# Nanobody replacements against a bacterial mRNA interferase

Target, a bacterial mRNA interferase: MTTPKQGDIYLVVLDPTIGTEMAKTRPGVIISNDHANKGSNRVSIVPITSSNVVKVYPFEVFLPAKSESSLTCDSKIACDQVRSIDKRRLLKKLGSVSYDTMEGIKAALRLHFAL

Starting nanobody binder, numbered sequentially along the chain: EVQLVESGGGLVQTGGSLRLSCTASGSISSFDVLGWYRQVPGTQYELVAGIDKDGDKWYEDSVKGRFTISRDNAKNTLYLQMNSLKPEDTGMYYCAGEDWKTDKSSWGQGTQVTVSS

In silico complex, binder last:
């Protein structure tokens, strides 16, 4: 398995947040820094969703269809839904976000965490 | 909304084989990812095997080399061939499909697999 890098988009197995819900497999963006990504069995991700894309809150980043992801539809990066996951949950690299998109993600994370 | 129905579970001895089937009421080709999940009692669901539109396949480490996922779009059916079964493979097996465009998941009701020593 190649080392995931910050800004990579991966297909990820996500555990439910409520015990009776089923697991999901969704795209997500690696947000942990590359030093951490190299040295740990875990990475931090934020999910990509196609839900409610006409409303993009300040802690979310719009991600247009194509080019940066394998999605054929417009989506958004939910930077408030940070998860730490084991690298084994990364199934397939789907692409990478652009520099500008990654800067947007960083701004959304700073806002969400009051940093 | 596509409904998924599993079949092919049952009781089998260690070292045996089972083939699970998952039939869809609609077009199975509309899913971005199809997969088999299993639940070990008292724990979270785990992805056992997955397949995407491109035909790329993934397996949980403990089943690699023993299980094979496949799909037949003409029959609207997803399969899981399970060989060299172990007692650790015992669990409820669920078929699932992910539609990223609608942000929806479809799940079957599950089929029990029990592997006796």
């Amino acid at each position: 398995m190649t080392t995931p890098k910050q800004g990579d988009i991966y297909l990820v197995v996500l555990d439910p947040t409520i015990g009776t819900e089923m697991a999901k497999t969704r795209p997500g963006v690696i947000i942990s820094n590359d030093h951490a990504n190299k040295g740990s069995n875990r990475v931090s991700i934020v999910p990509i969703t196609s839900s409610n894309v006409v409303k993009v809150y300040p802690f979310e980043v719009f991600l247009p269809a194509k080019s940066e992801s394998s999605l054929t539809c417009d989506s958004k990066i939910a930077c408030d839904q940070v998860r730490s996951i084991d690298k084994r949950r990364l199934l397939k690299k789907l692409g990478s976000v652009s520099y500008d998109t990654m800067e947007g993600i960083k701004a959304a994370l700073r806002l969400h965490f009051a940093l | 909304e596509v409904q998924l129905v599993e079949s092919g579970g049952g009781l089998v001895q260690t070292g045996g084989s089972l083939r699970l089937s998952c039939t869809a009421s609609g077009s199975i080709s509309s899913f971005d990812v199809l997969g088999w999940y299993r639940q070990v009692p008292g724990t979270q669901y785990e992805l056992v095997a997955g397949i995407d539109k491109d035909g790329d396949k993934w397996y949980e480490d403990s089943v690699k080399g023993r299980f094979t996922i496949s799909r037949d779009n003409a029959k609207n059916t997803l399969y899981l061939q399970m060989n060299s079964l172990k007692p650790e493979d015992t669990g409820m097996y669920y078929c699932a499909g992910e539609d990223w465009k609608t942000d929806k998941s479809s799940w079957g009701q599950g089929t029990q697999v029990t592997v006796s020593s």

All structures and binding effects here are computer predictions, not laboratory measurements.

## Trial 1: V33M and W100D

What happens when the starting design, our first incumbent, takes V33M in CDR1 and W100D in CDR3?

Result: The pair is expected to reduce affinity greatly, and no reliable pose emerges. In the incumbent, V33 touches target L11 and T25, while W100 rests against target L11, P27 and L71 and hydrogen-bonds with T25 and S50. Aspartate probably suits this largely nonpolar patch poorly, though methionine may share responsibility.

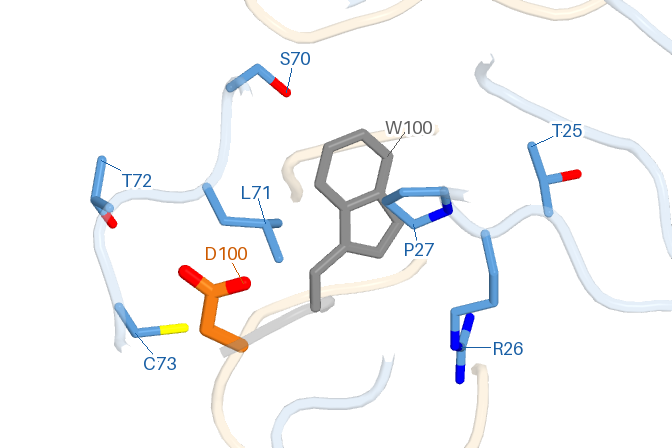
W100D, overlaid on the earlier pose near target T25, P27 and L71, with the old side chain gray, the new orange and target residues blue. These views use one predicted model apiece and draw its polar contacts as dashes; the description keeps to bonds found in a majority of the models.

## Trial 2: V33A and E98K

How does V33A fare with E98K in CDR3?

Result: A large reduction in affinity is expected, with the pose uncertain. Binder E98 forms a salt bridge with target R26 and a hydrogen bond to T25's backbone. Lysine could repel R26, while alanine offers less nonpolar surface than valine.

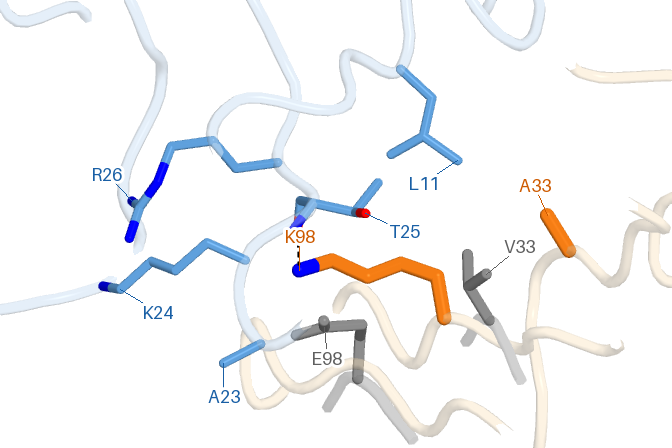
E98K and V33A near target L11, T25 and R26.

## Trial 3: W58E and S105Y

What do W58E in CDR2 and S105Y in CDR3 do?

Result: They are expected to reduce affinity sharply and yield no trustworthy pose. Binder W58 lies against target L11, L91 and K92, and S105 hydrogen-bonds to target R26. Placing charge beside leucines or enlarging the serine could be responsible.

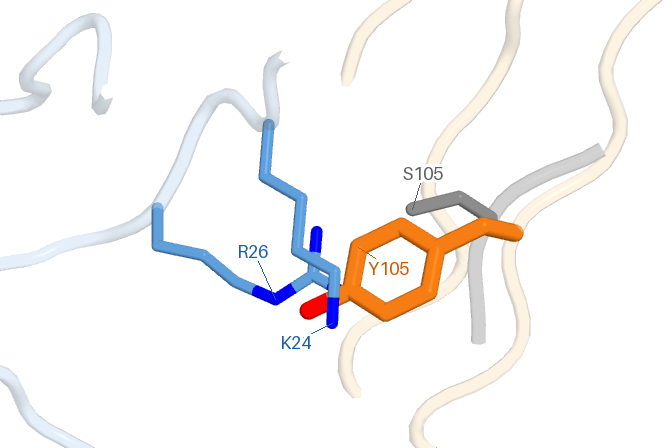
S105Y, overlaid on the earlier pose near target K24 and R26.

## Trial 4: D54G and W100E

What follows from D54G in CDR2 with W100E?

Result: Expected affinity falls steeply, and the binder's placement is unresolved. Glycine cannot keep D54's salt bridge with target K92, and glutamate lacks W100's broad ring.

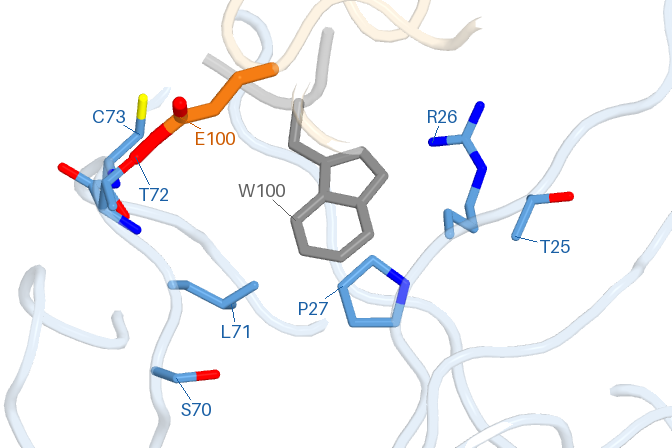
W100E near target T25, P27 and L71.

## Trial 5: K101W and D103W

How does CDR3 respond to K101W and D103W?

Result: These replacements are expected to reduce affinity greatly, leaving no dependable pose. Binder K101 contacts target C73 and S50, while D103 pairs with target R26 and hydrogen-bonds to T49 and S51. Bulky rings plausibly disrupt this polar network.

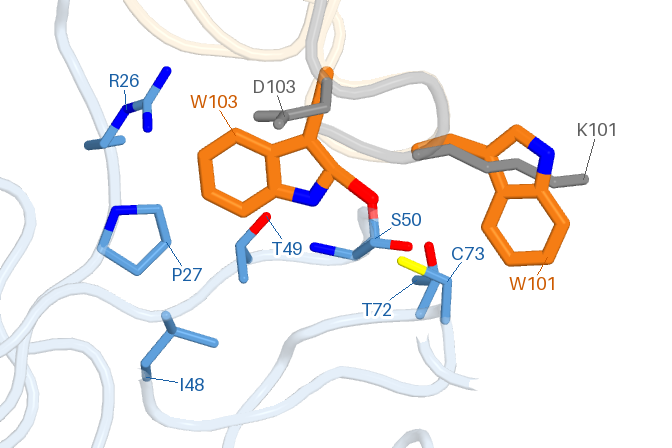
D103W and K101W near target R26, T49, S50 and C73.

## Trial 6: V33L and D54Q

What about V33L with D54Q?

Result: Reduced affinity is expected, again without a credible pose. Leucine may fit less well against target L11 and T25, and neutral glutamine cannot form a salt bridge with K92.

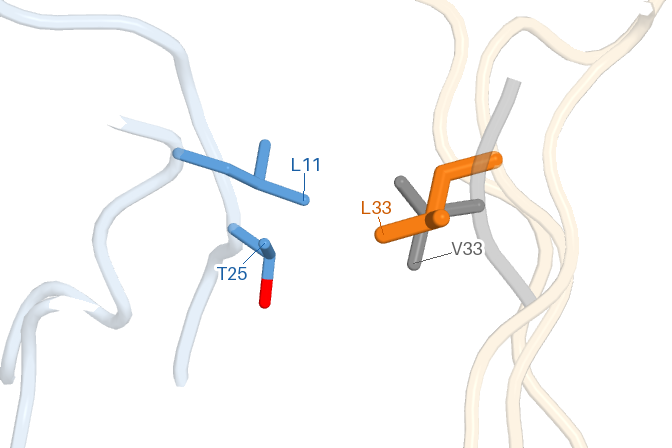
V33L near target L11 and T25.

## Trial 7: W58Y and T102S

What comes of W58Y with T102S in CDR3?

Result: Affinity is expected to stay about level, so the incumbent remains. Tyrosine keeps the contacts with target L11, L91 and K92 but loses tryptophan's hydrogen bond to L91's backbone. Either residue at binder position 102 only grazes target S50.

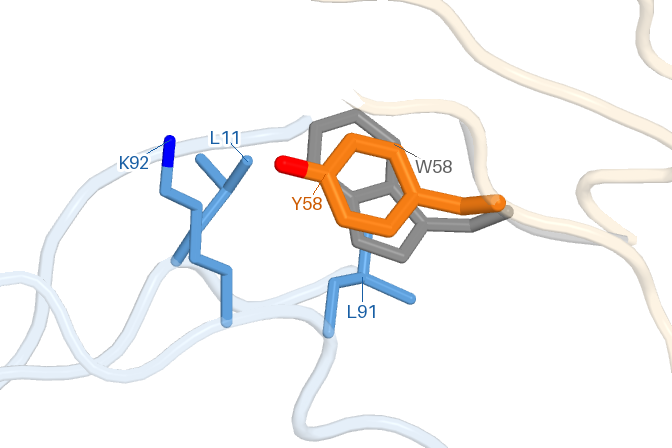
W58Y near target L11, L91 and K92.

## Trial 8: E98A and W100S

How do E98A and W100S affect the design?

Result: They are expected to reduce affinity severely, and the pose is indeterminate. The binder gives up both the charge facing target R26 and the ring against L11 and P27, so the effects cannot be separated.

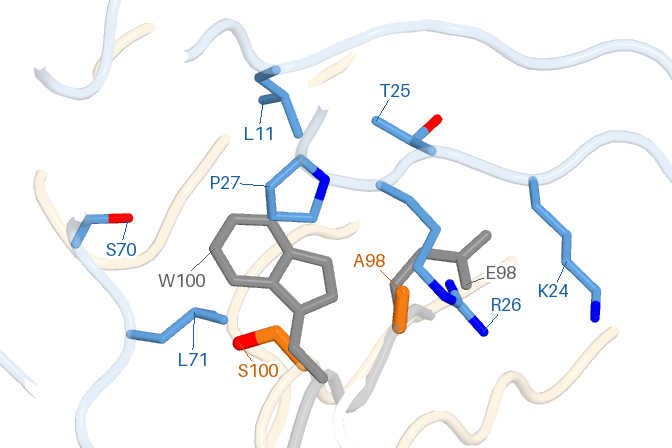
W100S and E98A, overlaid on the earlier pose near target L11, R26 and P27.

## Trial 9: D52S and E98D

What does D52S in CDR2 do alongside E98D?

Result: A major reduction in affinity is expected, with no convincing pose. Serine removes D52's charge pairing with target K92, and the shorter acid at 98 may not reach target R26.

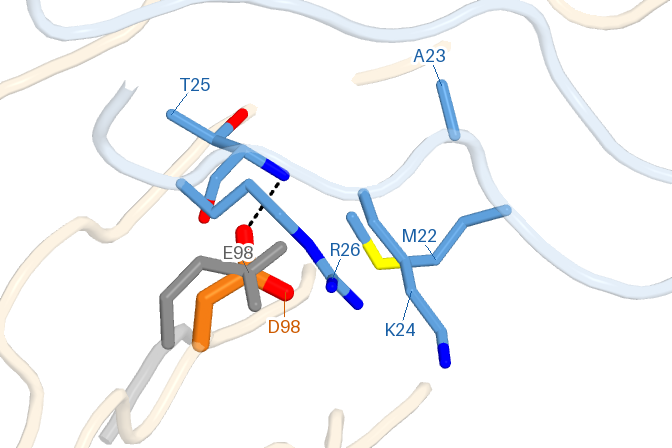
E98D near target K24, T25 and R26.

## Trial 10: V33S

What does V33S do alone?

Result: It is expected to reduce affinity. Serine loses the contact with target L11 and merely brushes T25, suggesting that valine's nonpolar bulk matters here.

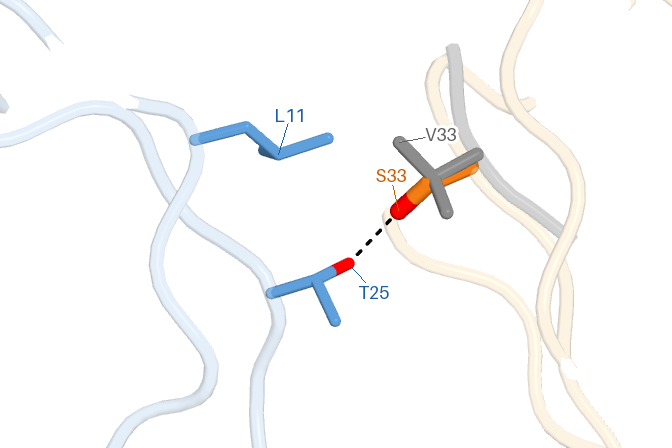
V33S near target L11 and T25.

## Trial 11: W58F

How does W58F compare with the incumbent?

Result: It is expected to enhance affinity and becomes the new incumbent. Phenylalanine still sits against target L11, L91 and K92, without the hydrogen bond to L91's backbone. A compact ring lacking tyrosine's hydroxyl may suit the leucines, but the contacts alone do not explain the gain.

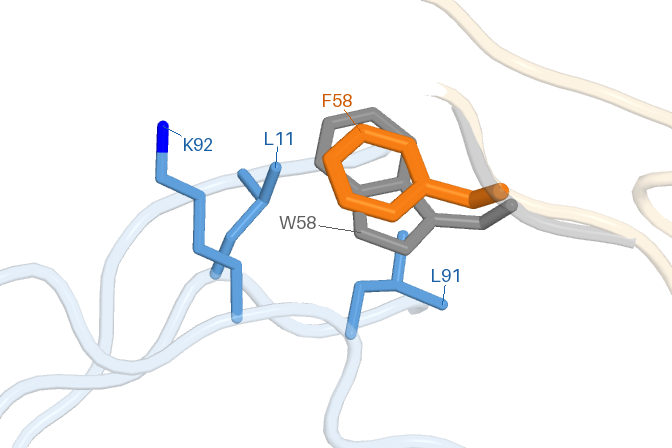
W58F near target L11, L91 and K92.

## Trial 12: S105R

What does S105R do to the F58 incumbent?

Result: Expected affinity is essentially unchanged, and the replacement is not kept. Arginine trades serine's hydrogen bond to target R26 for a salt bridge with D15 and contact with K24. Binder Q44 reaches target P16 and D103's backbone bonds to K24, but framework contacts with target M22, A23 and L91 disappear. Binder E98 also ends up near target D15, where repulsion may offset the gains.

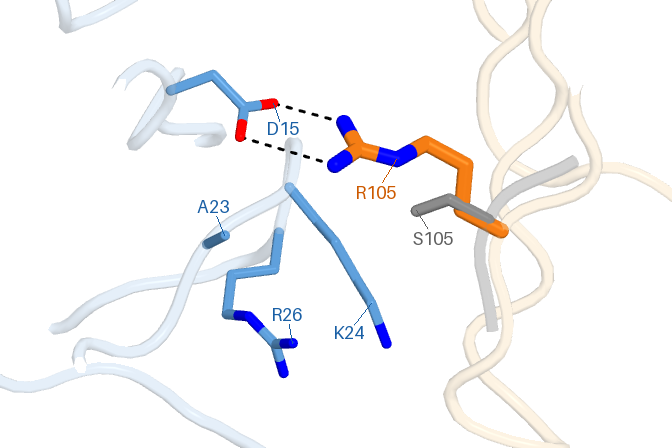
S105R near target D15, K24 and R26.

## Trial 13: E98D and S105R

What if E98D accompanies S105R?

Result: Together they are expected to enhance affinity, and both join F58 in the incumbent. R105 again pairs with target D15, with the same framework trade-offs. D98 keeps the hydrogen bond to target T25's backbone but gives up the R26 salt bridge.

Since S105R alone makes little difference, the shorter acid appears helpful in this setting, perhaps by easing repulsion from D15. Trial 9's loss could therefore reflect D52S, or a need for R105 alongside D98.

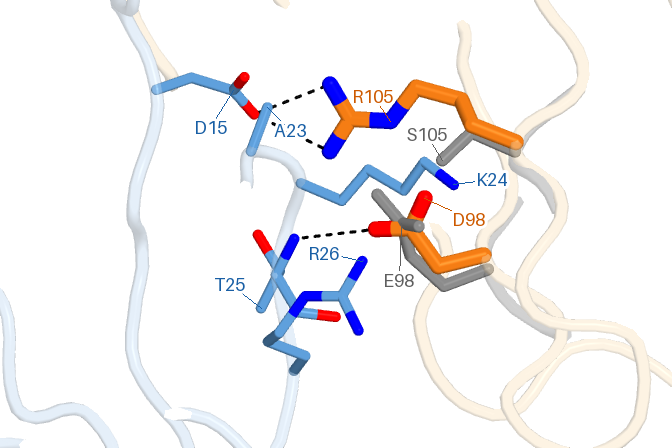
E98D and S105R near target D15, T25 and R26.

## Trial 14: D98G and W100I

How does this incumbent respond to D98G and W100I?

Result: Much reduced affinity is expected, and no pose is well supported. Isoleucine is nonpolar but cannot supply tryptophan's side-chain hydrogen bond to target T25's backbone. Glycine removes the acid at 98 and may also loosen the loop.

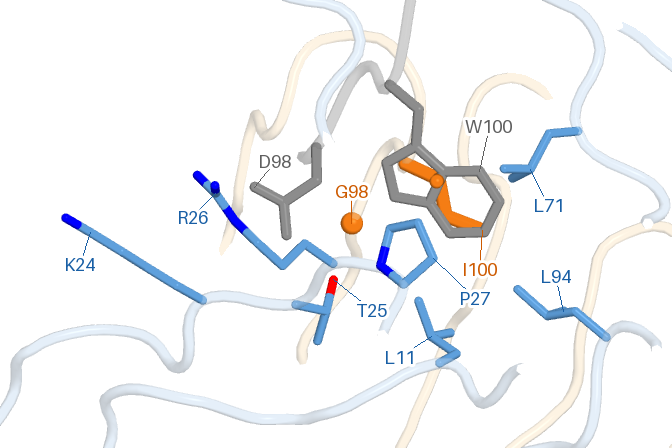
W100I and D98G near target L11, T25 and P27.

## Trial 15: R105E

What is the effect of R105E?

Result: This replacement is expected to reduce affinity. Glutamate still touches target K24, but the D15 salt bridge goes, as does binder D103's backbone bond to K24. D98 gains contact with target T25, apparently too little to compensate.

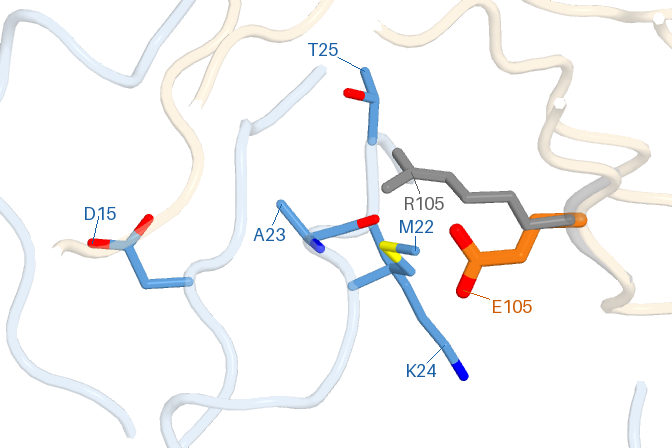
R105E near target D15 and K24.

## Trial 16: D103E and R105N

How do D103E and R105N fare together?

Result: Reduced affinity is expected, so the incumbent stays. E103 retains the links to target R26, T49 and S51 and adds one to S50's backbone, but loses the backbone bond to K24. N105 lacks the D15 salt bridge. Framework contacts with target M22, A23 and L91 return, while those with T25 and P16 go. The lost salt bridge is a plausible cause, though neither replacement is isolated.

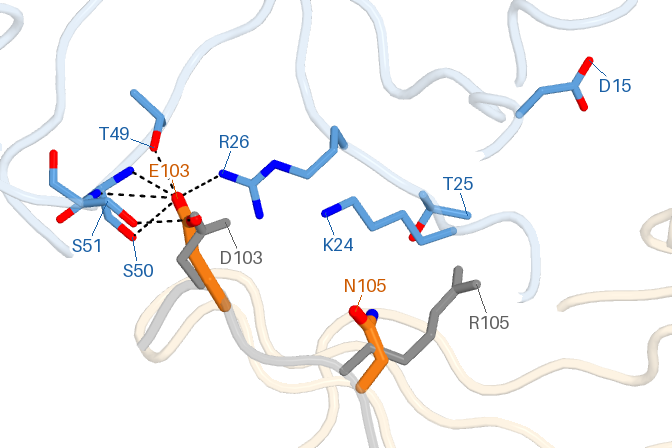
D103E and R105N near target D15, R26, T49 and S51.

## The final design

The best design overall carries W58F, E98D and S105R. It is expected to enhance affinity greatly over the start, although its modelled interface is only moderately confident.

Final sequence: EVQLVESGGGLVQTGGSLRLSCTASGSISSFDVLGWYRQVPGTQYELVAGIDKDGDKFYEDSVKGRFTISRDNAKNTLYLQMNSLKPEDTGMYYCAGDDWKTDKRSWGQGTQVTVSS

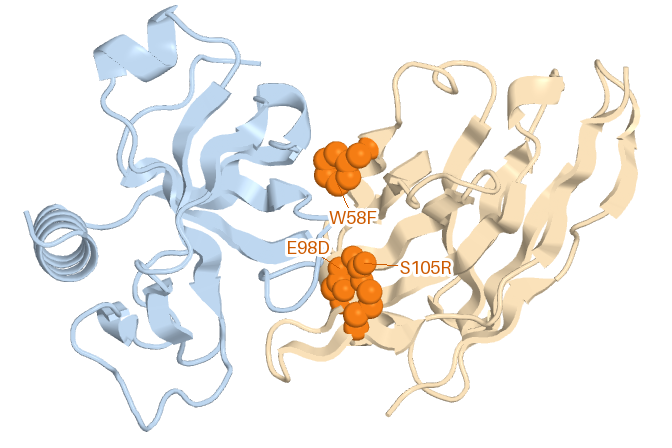
The final complex, with the target pale blue, the binder pale orange and the changed side chains as orange spheres.

## What this target wants from a binder

The predictions favor nonpolar cover for target L11: valine at binder position 33, phenylalanine at 58 and tryptophan at 100, which also meets target P27 and hydrogen-bonds to T25's backbone.

Around that patch, they favor complementary charges. Binder D52, D54 and D56 face target K92, and D103 engages target R26, T49 and S51, while K101's backbone bonds to target S50. Arginine at 105 pairs with target D15 and does best with aspartate at 98.

The predictions argue against serine at 33 and glutamate at 105. They also discourage replacing W100, removing the acid at 52, 54 or 98, putting glutamate at 58, or placing tryptophans at 101 and 103, although that evidence comes only from paired replacements.